Designing a minibinder against a staphylococcal YolD-like protein

Target, a YolD-like protein from Staphylococcus: MKVINPDMPVFSEDQLSILNDKITYIMHKNIFCILSYWHNGYIQNIEGLIDRINTLENYIAITKGHDNNEIKIPLNHIVNIDF

Starting binder: MSLMSVYFMMLNVVDTAKKSSSLKEFKKNLKKFLKEFYKLISEAPEKVFEHMLKVAKLLGPEYEKAVKEVIKEMKKLFKELEKANQ

Co-folded model of the target and the binder:
Amino acid sequence: MKVINPDMPVFSEDQLSILNDKITYIMHKNIFCILSYWHNGYIQNIEGLIDRINTLENYIAITKGHDNNEIKIPLNHIVNIDF
Amino acid sequence: MSLMSVYFMMLNVVDTAKKSSSLKEFKKNLKKFLKEFYKLISEAPEKVFEHMLKVAKLLGPEYEKAVKEVIKEMKKLFKELEKANQ
Repeated sequence: MKVINPDMPVFSEDQLSILNDKITYIMHKNIFCILSYWHNGYIQNIEGLIDRINTLENYIAITKGHDNNEIKIPLNHIVNIDF
Repeated sequence: MSLMSVYFMMLNVVDTAKKSSSLKEFKKNLKKFLKEFYKLISEAPEKVFEHMLKVAKLLGPEYEKAVKEVIKEMKKLFKELEKANQ
């Protein structure tokens, strides 16, 4: 279910540290995850595997589990990640 | 450089580890990345290095040691580049 959030996420240093620790672990172990991100005023979820990070182009690439579709999500739209 | 940009730049450590087939290749690739982003990193080099090490600790002791070596080498290189630009 989508959650309405008109503002993009803003993080404290501690929240960014926790988020980065989770992303690091998930990428290192190649763990299936649930990425929550802001999109056009809504919080959306995507399930998949993280392929890569591109800091020059400002995105994280995640591939859905069964159809191999890659979705690029702006790094500053990431809200949370679970596994 | 914003705090968020610094934190997301640290994820290049884990991305580099995924792309590398050995610790030797990892160190080589990480040095290449840091040289390519010298100007951005040089604005807050201690903060960038601190967070790189935090990521390396999560990857394991082999990566922590490798990143410490790379940081030492990059600190020397950045110092030399500053002298050459003065």

All structures and outcomes here were predicted by computer, and none has been tested in the lab.

The first trial changed the binder from L to I at position 3 and L to F at position 58. The variant was a drop, predicted to bind worse than its parent, the starting design. These sites lie in the first and third helices, but neither design could be placed reliably on the target, so contacts offered no explanation.

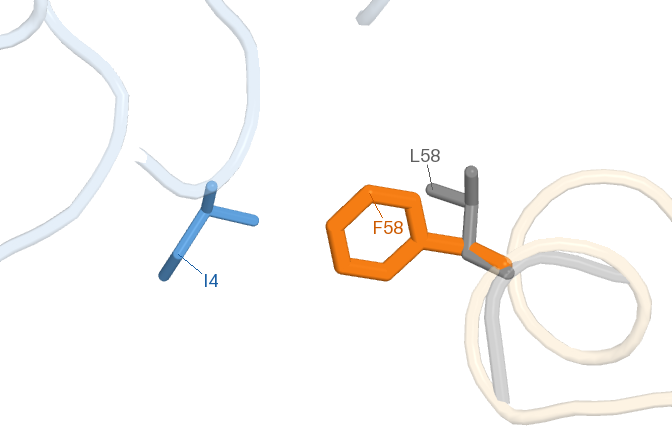
L to F at position 58 near target I4, with the old binder laid onto the new pose, the old side chain gray, the new one orange and target residues blue. Only one of the repeated predictions is pictured each time, with dashes for its possible hydrogen bonds; the discussion ignores those that don't recur across predictions.

Trial 2 tried M to F at position 4, Y to K at 7, F to M at 8 and F to R at 37. In a word, the prediction was worse. Aromatic rings were rearranged and positive charge added in the first two helices, yet the binding position stayed uncertain.

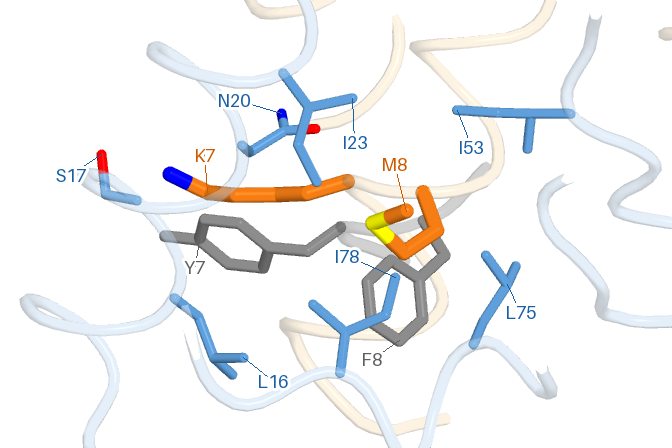
Y to K at position 7 and F to M at 8, with target L16, N20, I23 and L75.

Trial 3 made V to I at position 14 and D to R at 15. This form was expected to grip less tightly. It enlarged a hydrophobic side chain in the first helix and reversed the neighboring charge, with no trustworthy interface to interpret.

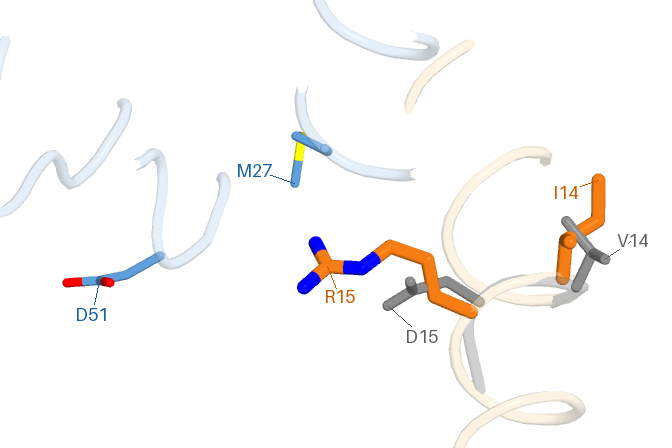
V to I at position 14 and D to R at 15 near target M27 and D51, with the old binder laid onto the new pose.

Trial 4 paired Y to F at position 7 with K to E at 18. The variant probably bound worse, according to the model. The first helix lost a hydroxyl and traded a positive charge for a negative one, and docking remained unresolved.

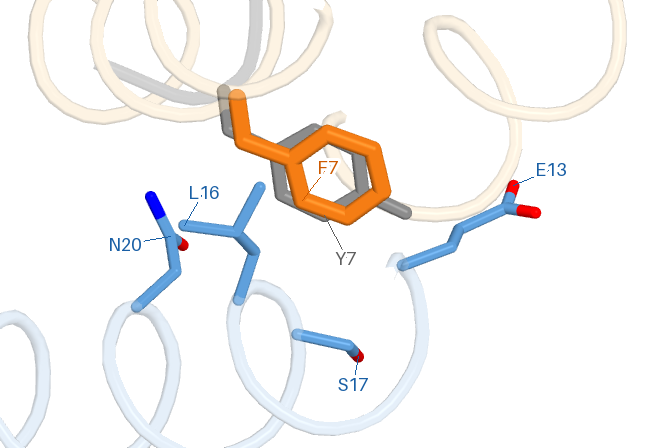
Y to F at position 7, with target E13, L16, S17 and N20.

Trial 5 evaluated V to M at position 14 and V to F at 55, and the computed call was unfavorable. Larger hydrophobic side chains in the first and third helices did not settle the binder anywhere.

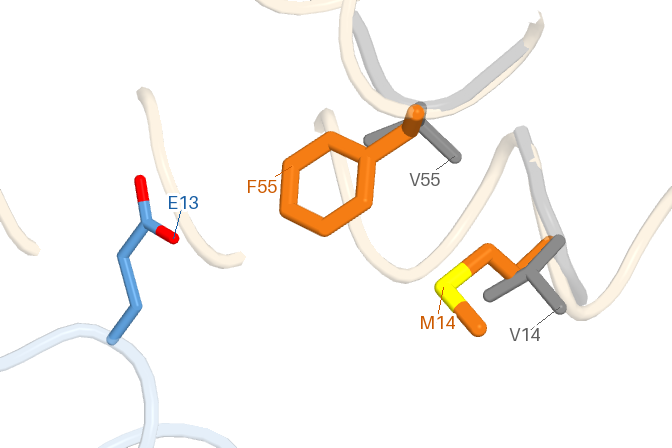
V to M at position 14 and V to F at 55 near target E13, with the old binder laid onto the new pose.

Trial 6 made N to Q at position 12 and L to A at 58. This was a drop, with weaker predicted binding. One change lengthened a polar side chain and the other trimmed a hydrophobic one, but there were no dependable contacts to compare.

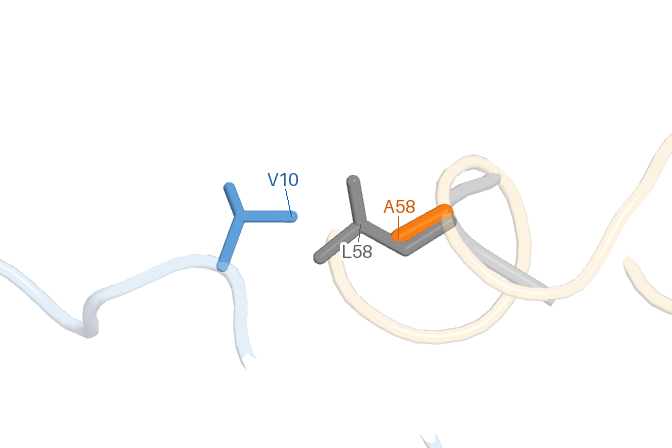
L to A at position 58 near target V10, with the old binder laid onto the new pose.

Trial 7 combined K to R at position 18 with L to I at 59. If I had to sum up the prediction in a word, it would be better. The binder now took a well-defined position. R18, in the first helix, lay against target M27 and hydrogen-bonded to target N30 and the backbone of target M27 and I50. I59, in the third helix, rested against target H28. Arginine's flat tip can donate hydrogen bonds in more directions than lysine's, which may have anchored the helix, though neither change was tested alone. Both were carried into the new parent.

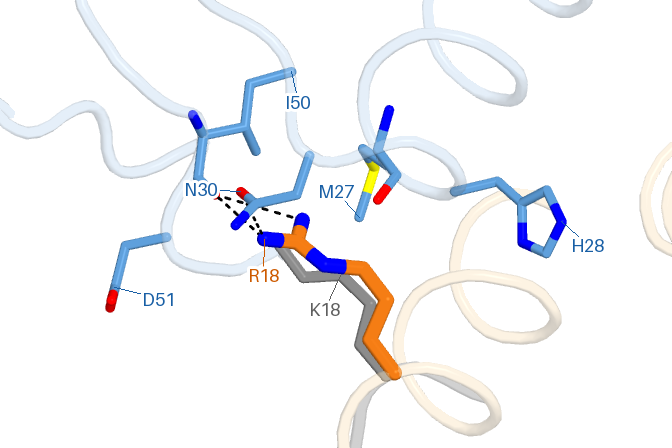
K to R at position 18, with target M27, H28, N30 and I50.

Trial 8 made F to L at position 8 and K to I at 19. This form was predicted to grip far less tightly, and its placement became uncertain. In the parent, F8 had nestled among target L19, L75 and I78, while K19 only grazed target R52. The smaller leucine may have underfilled that hydrophobic patch, though the other change could have contributed.

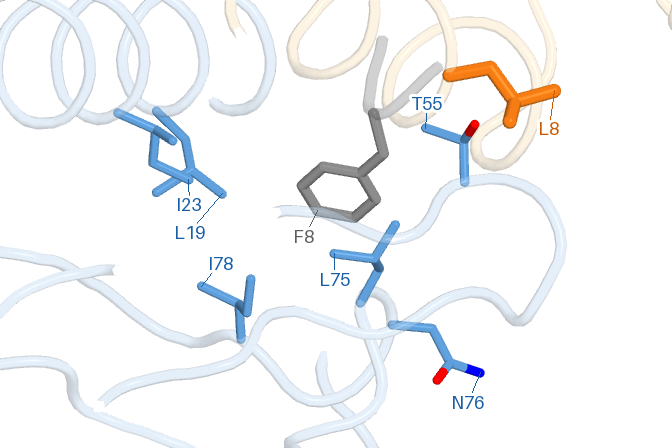
F to L at position 8, with target L19, L75 and I78.

Trial 9 tried Y to F at position 7 and R to I at 18. The modelled variant probably bound far worse, and it no longer docked convincingly. Y7 had lain along target E13, L16, S17 and N20, hydrogen-bonding to E13, and R18 had tied down the region around target M27. Neither replacement side chain can form hydrogen bonds, so either loss could have mattered.

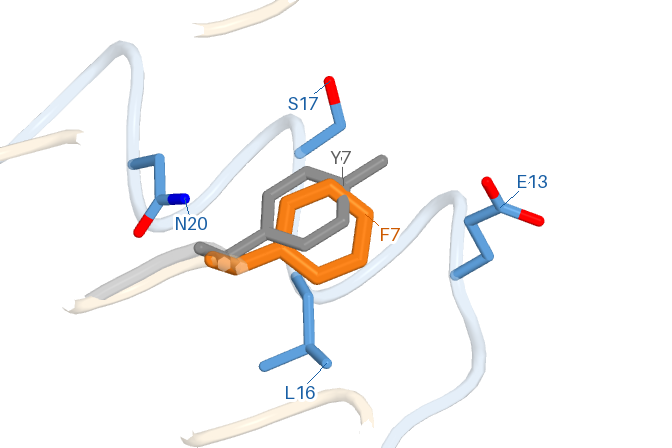
Y to F at position 7 beside target E13, L16, S17 and N20.

Trial 10 evaluated L to Q at position 3, Y to F at 7, L to Y at 11 and L to Q at 58. The predicted effect was strongly unfavorable, with no clear binding position left. Besides altering Y7, it replaced leucines that had met the target: L3 at E13 and L16, L11 at I23 and I53, and L58 at D21 and T24. More polar or bulkier side chains plausibly fit these spots poorly, but the blame could not be divided.

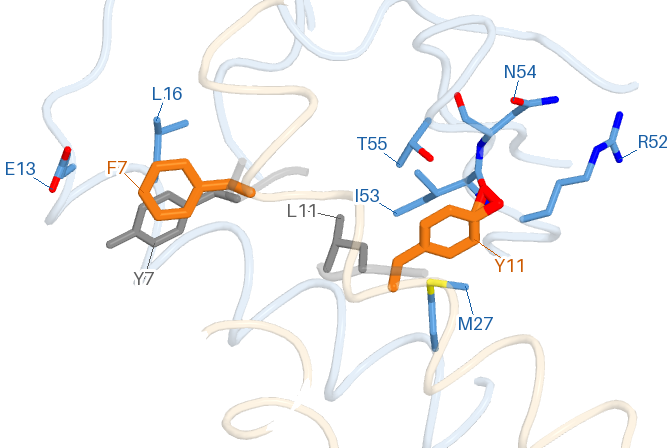
Y to F at position 7 and L to Y at 11, with target E13, L16, M27 and I53.

Trial 11 made S to K at position 5 and M to A at 10. The variant was a keeper, predicted to bind far better. S5 had made no lasting contact, whereas the longer K5 reached target N58 and hydrogen-bonded both to it and to the backbone of target T55. Binder M9 and F33 also came against T55, while binder F8 left target L19 and binder K47 lost a salt bridge to target E13. Position 10 stayed off the target, so lysine's reach is the more visible explanation, although alanine may have helped the helix. Both changes entered the parent.

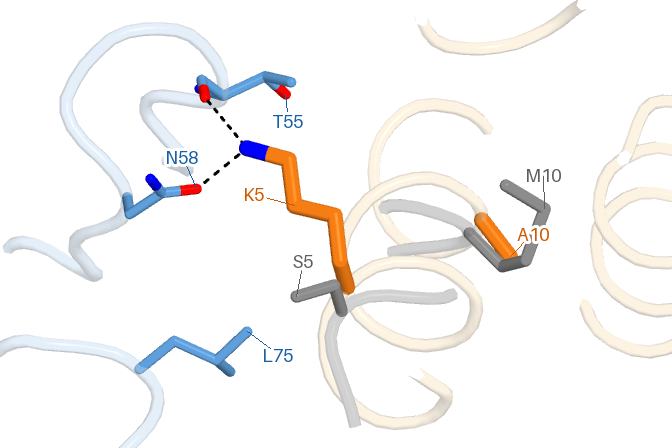
S to K at position 5 and M to A at 10, with target T55, N58 and L75.

Trial 12 tried D to Q at position 15, F to W at 37, L to F at 58 and I to V at 59. The forecast, in short, was much worse. Q15 kept the old contacts with target M27 and I53 and added R52. However, W37 in the second helix lost target T55, F58 shifted from target D21 toward Y25 and H28, and the shorter V59 gave up a backbone hydrogen bond and nearly all contact with H28. Binder K5 also lost its bond to target N58. The altered bulk may have unseated the helices.

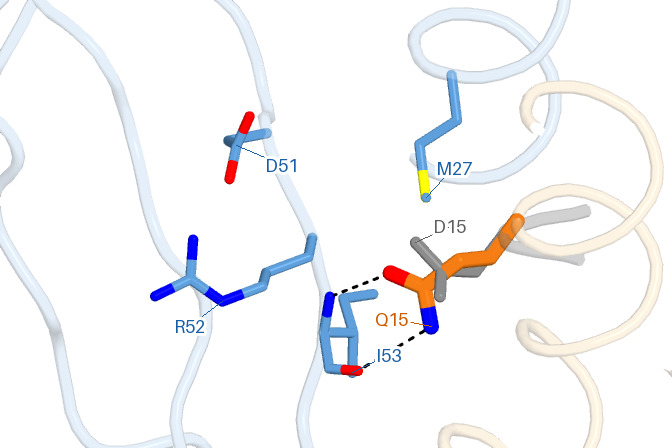
D to Q at position 15, with target M27, R52 and I53.

Trial 13 made L to V at position 3 and Y to L at 7. This form was expected to grip about as tightly, and the parent stayed. V3 kept target E13 but not L16. L7 lost target S17 but still covered L16 and N20, with its backbone bonded to N20. In this parent, position 7 apparently did not need a ring.

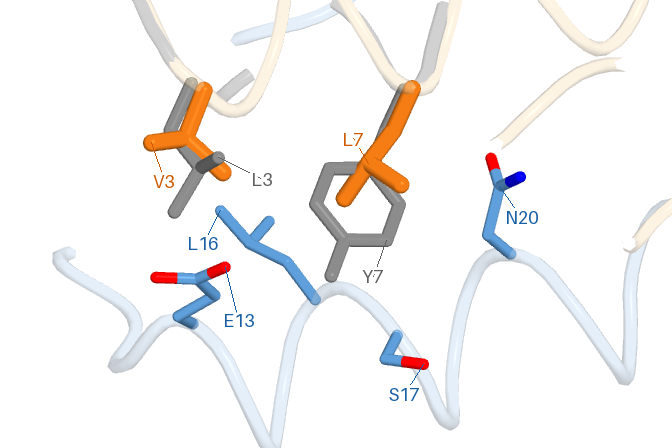
L to V at position 3 and Y to L at 7, with target E13, L16, S17 and N20.

Trial 14 paired D to N at position 15 with F to H at 33. By prediction, the variant probably bound worse. N15 preserved the aspartate's contacts and added target R52, but the more polar H33, in the second helix, let go of target T55. Binder K5 lost its hydrogen bonds to target T55 and N58 too, suggesting that the trouble lay around that loop.

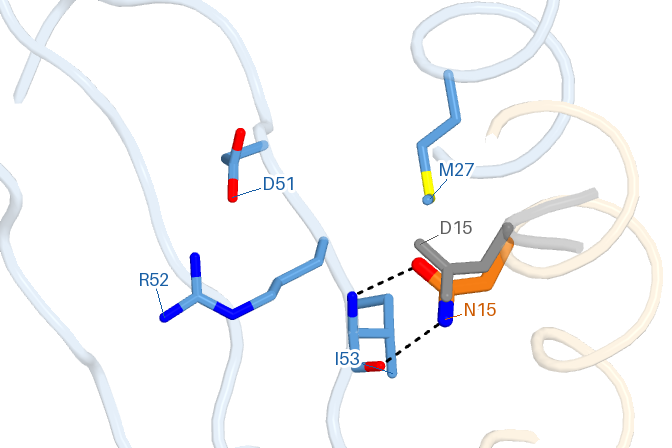
D to N at position 15, with target M27, R52 and I53.

Trial 15 evaluated Y to L at position 7 with R to L at 18, and the computed verdict was unfavorable. L7 again covered target L16 and N20, this time without the backbone bond. L18 still touched target M27 but made none of arginine's hydrogen bonds. Since L7 had been tolerated in trial 13, losing those bonds is the likelier cause.

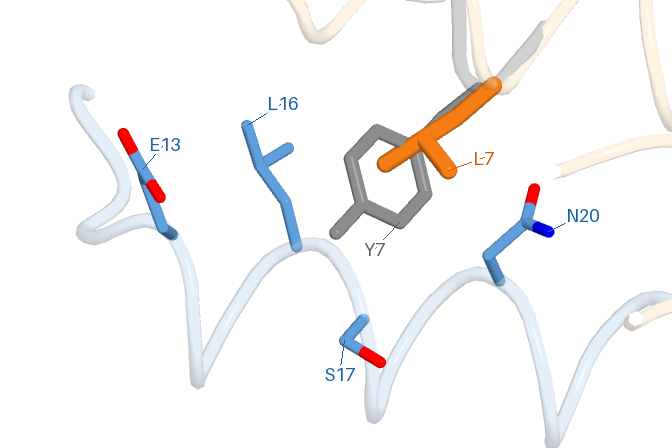
Y to L at position 7, with target E13, L16, S17 and N20.

Trial 16 made L to A at position 11 and K to R at 54. It was a drop, with far weaker predicted binding and no reliable placement. L11 had sat against target N20, I23 and I53, while K54, in the third helix, had hydrogen-bonded to target S17 and formed a salt bridge with D21. Arginine keeps that charge, so I suspect the gap left by alanine.

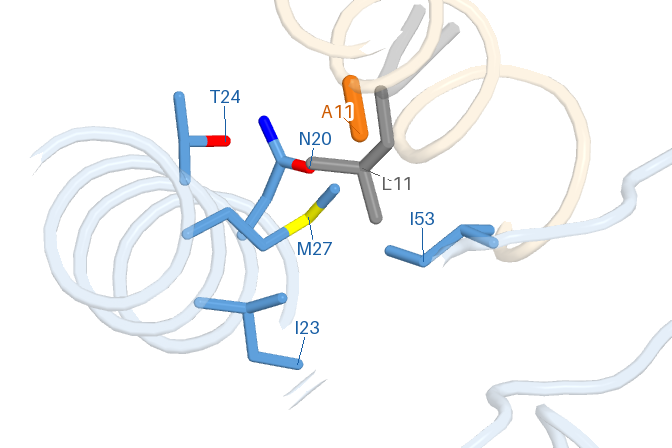
L to A at position 11, with target N20, I23 and I53.

Trial 17 tried Y to E at position 7 and K to Q at 19. One word for the prediction would be worse. E7 added a hydrogen bond to target N20 but lost L16 and S17, and Q19 stayed at the fringe, brushing target D51. Binder K5 also lost its hydrogen bonds to target T55 and N58. A charged side chain was probably poor cover for the hydrophobic L16.

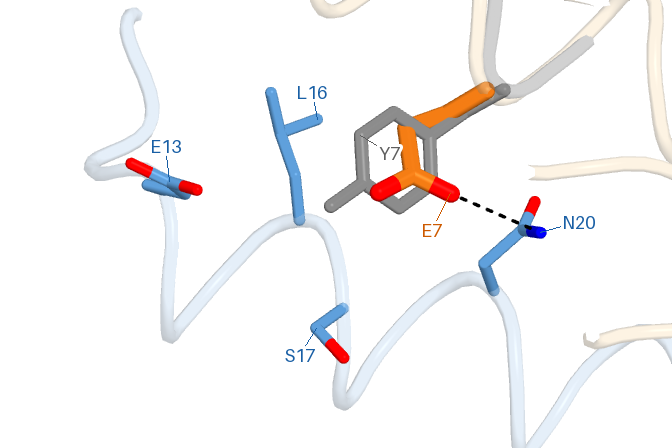
Y to E at position 7, with target E13, L16, S17 and N20.

Trial 18 combined L to Y at position 11 with I to L at 59. This form was modelled as gripping far less tightly, and its position became doubtful. Tyrosine may have been too large for leucine's place by target I23 and I53. The other change undid part of trial 7, however, so disturbing the contact with target H28 could also explain it.

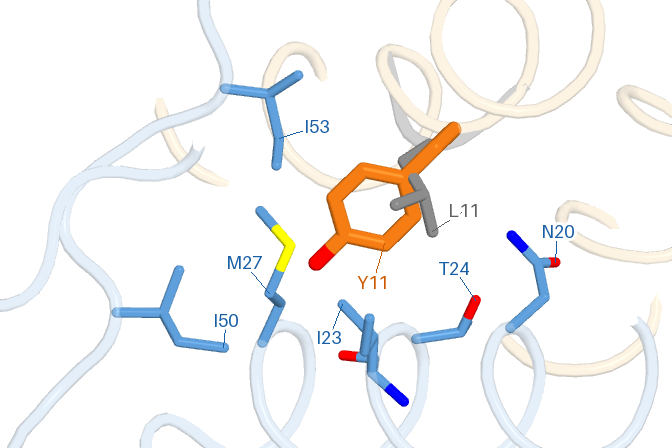
L to Y at position 11 near target N20, I23 and I53, with the variant laid onto the earlier design's pose.

Trial 19 made M to R at position 4, Y to H at 7, F to N at 37 and K to R at 54. The variant probably bound better, by the model's estimate, and all four changes were kept. M4 had touched target F11, L16 and L75, whereas R4 kept L16, reached N76 and hydrogen-bonded to the backbone of L75 and I78. H7 retained target L16 and the backbone bond to N20 while adding a hydrogen bond to S17. R54 lost S17 but held the salt bridge to target D21, which supports suspecting alanine in trial 16. N37 largely withdrew from target T55 and L56, and binder F33 left T55, while binder F8 regained target L19. The new hydrogen bonds may have outweighed the losses, but no single change can take the credit.

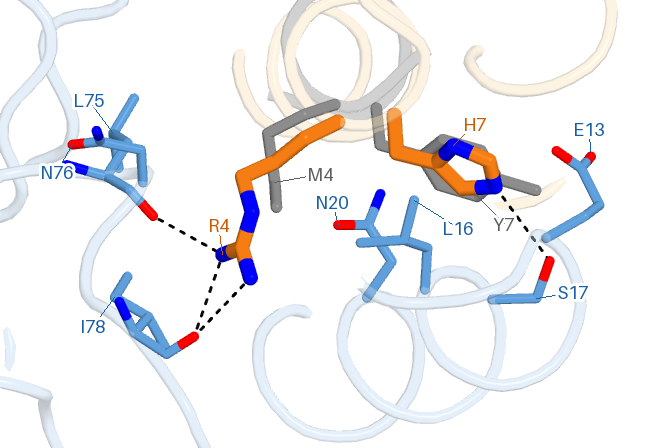
M to R at position 4 and Y to H at 7, with target L16, S17, L75, N76 and I78.

That variant was the best overall, with a confidently modelled interface and far better predicted binding than the start.

Final binder: MSLRKVHFMALNVVDTARKSSSLKEFKKNLKKFLKENYKLISEAPEKVFEHMLRVAKLIGPEYEKAVKEVIKEMKKLFKELEKANQ

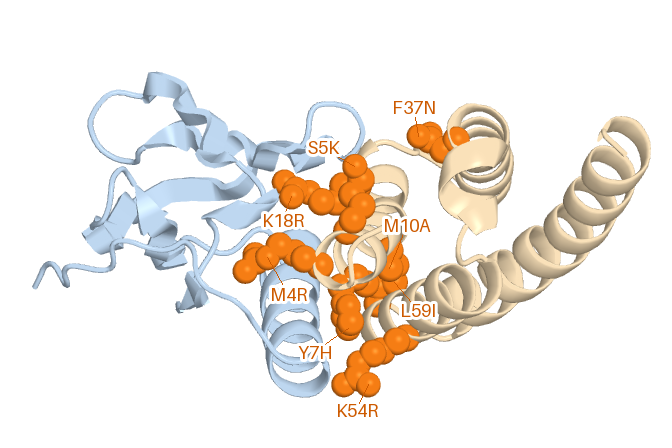
The final complex, with the target pale blue, the binder pale orange and side chains that differ from the start as orange spheres.

The predictions favor a binder whose first helix carries most of the interface, with a hydrophobic middle and long hydrogen-bond donors toward its ends. In the middle, they favor F8 against target L19 and L75, and L11 against target I23 and I53. Toward the ends, R4, K5 and R18 reach the target's backbone at L75 and I78, at T55, and at M27 and I50, respectively. Position 7 accepted Y, L or H, all of which covered target L16. The third helix adds a positive charge at position 54 for target D21, L58 against target D21 and T24, and I59 against target H28.

Designs fared worse in the predictions when they shrank F8, made L11 much smaller or larger, put a hydrophobic residue at position 18 or a charge at 7, replaced I59, or loosened K5's hold on target N58. Every trial combined changes, so these preferences are inferences about what to avoid.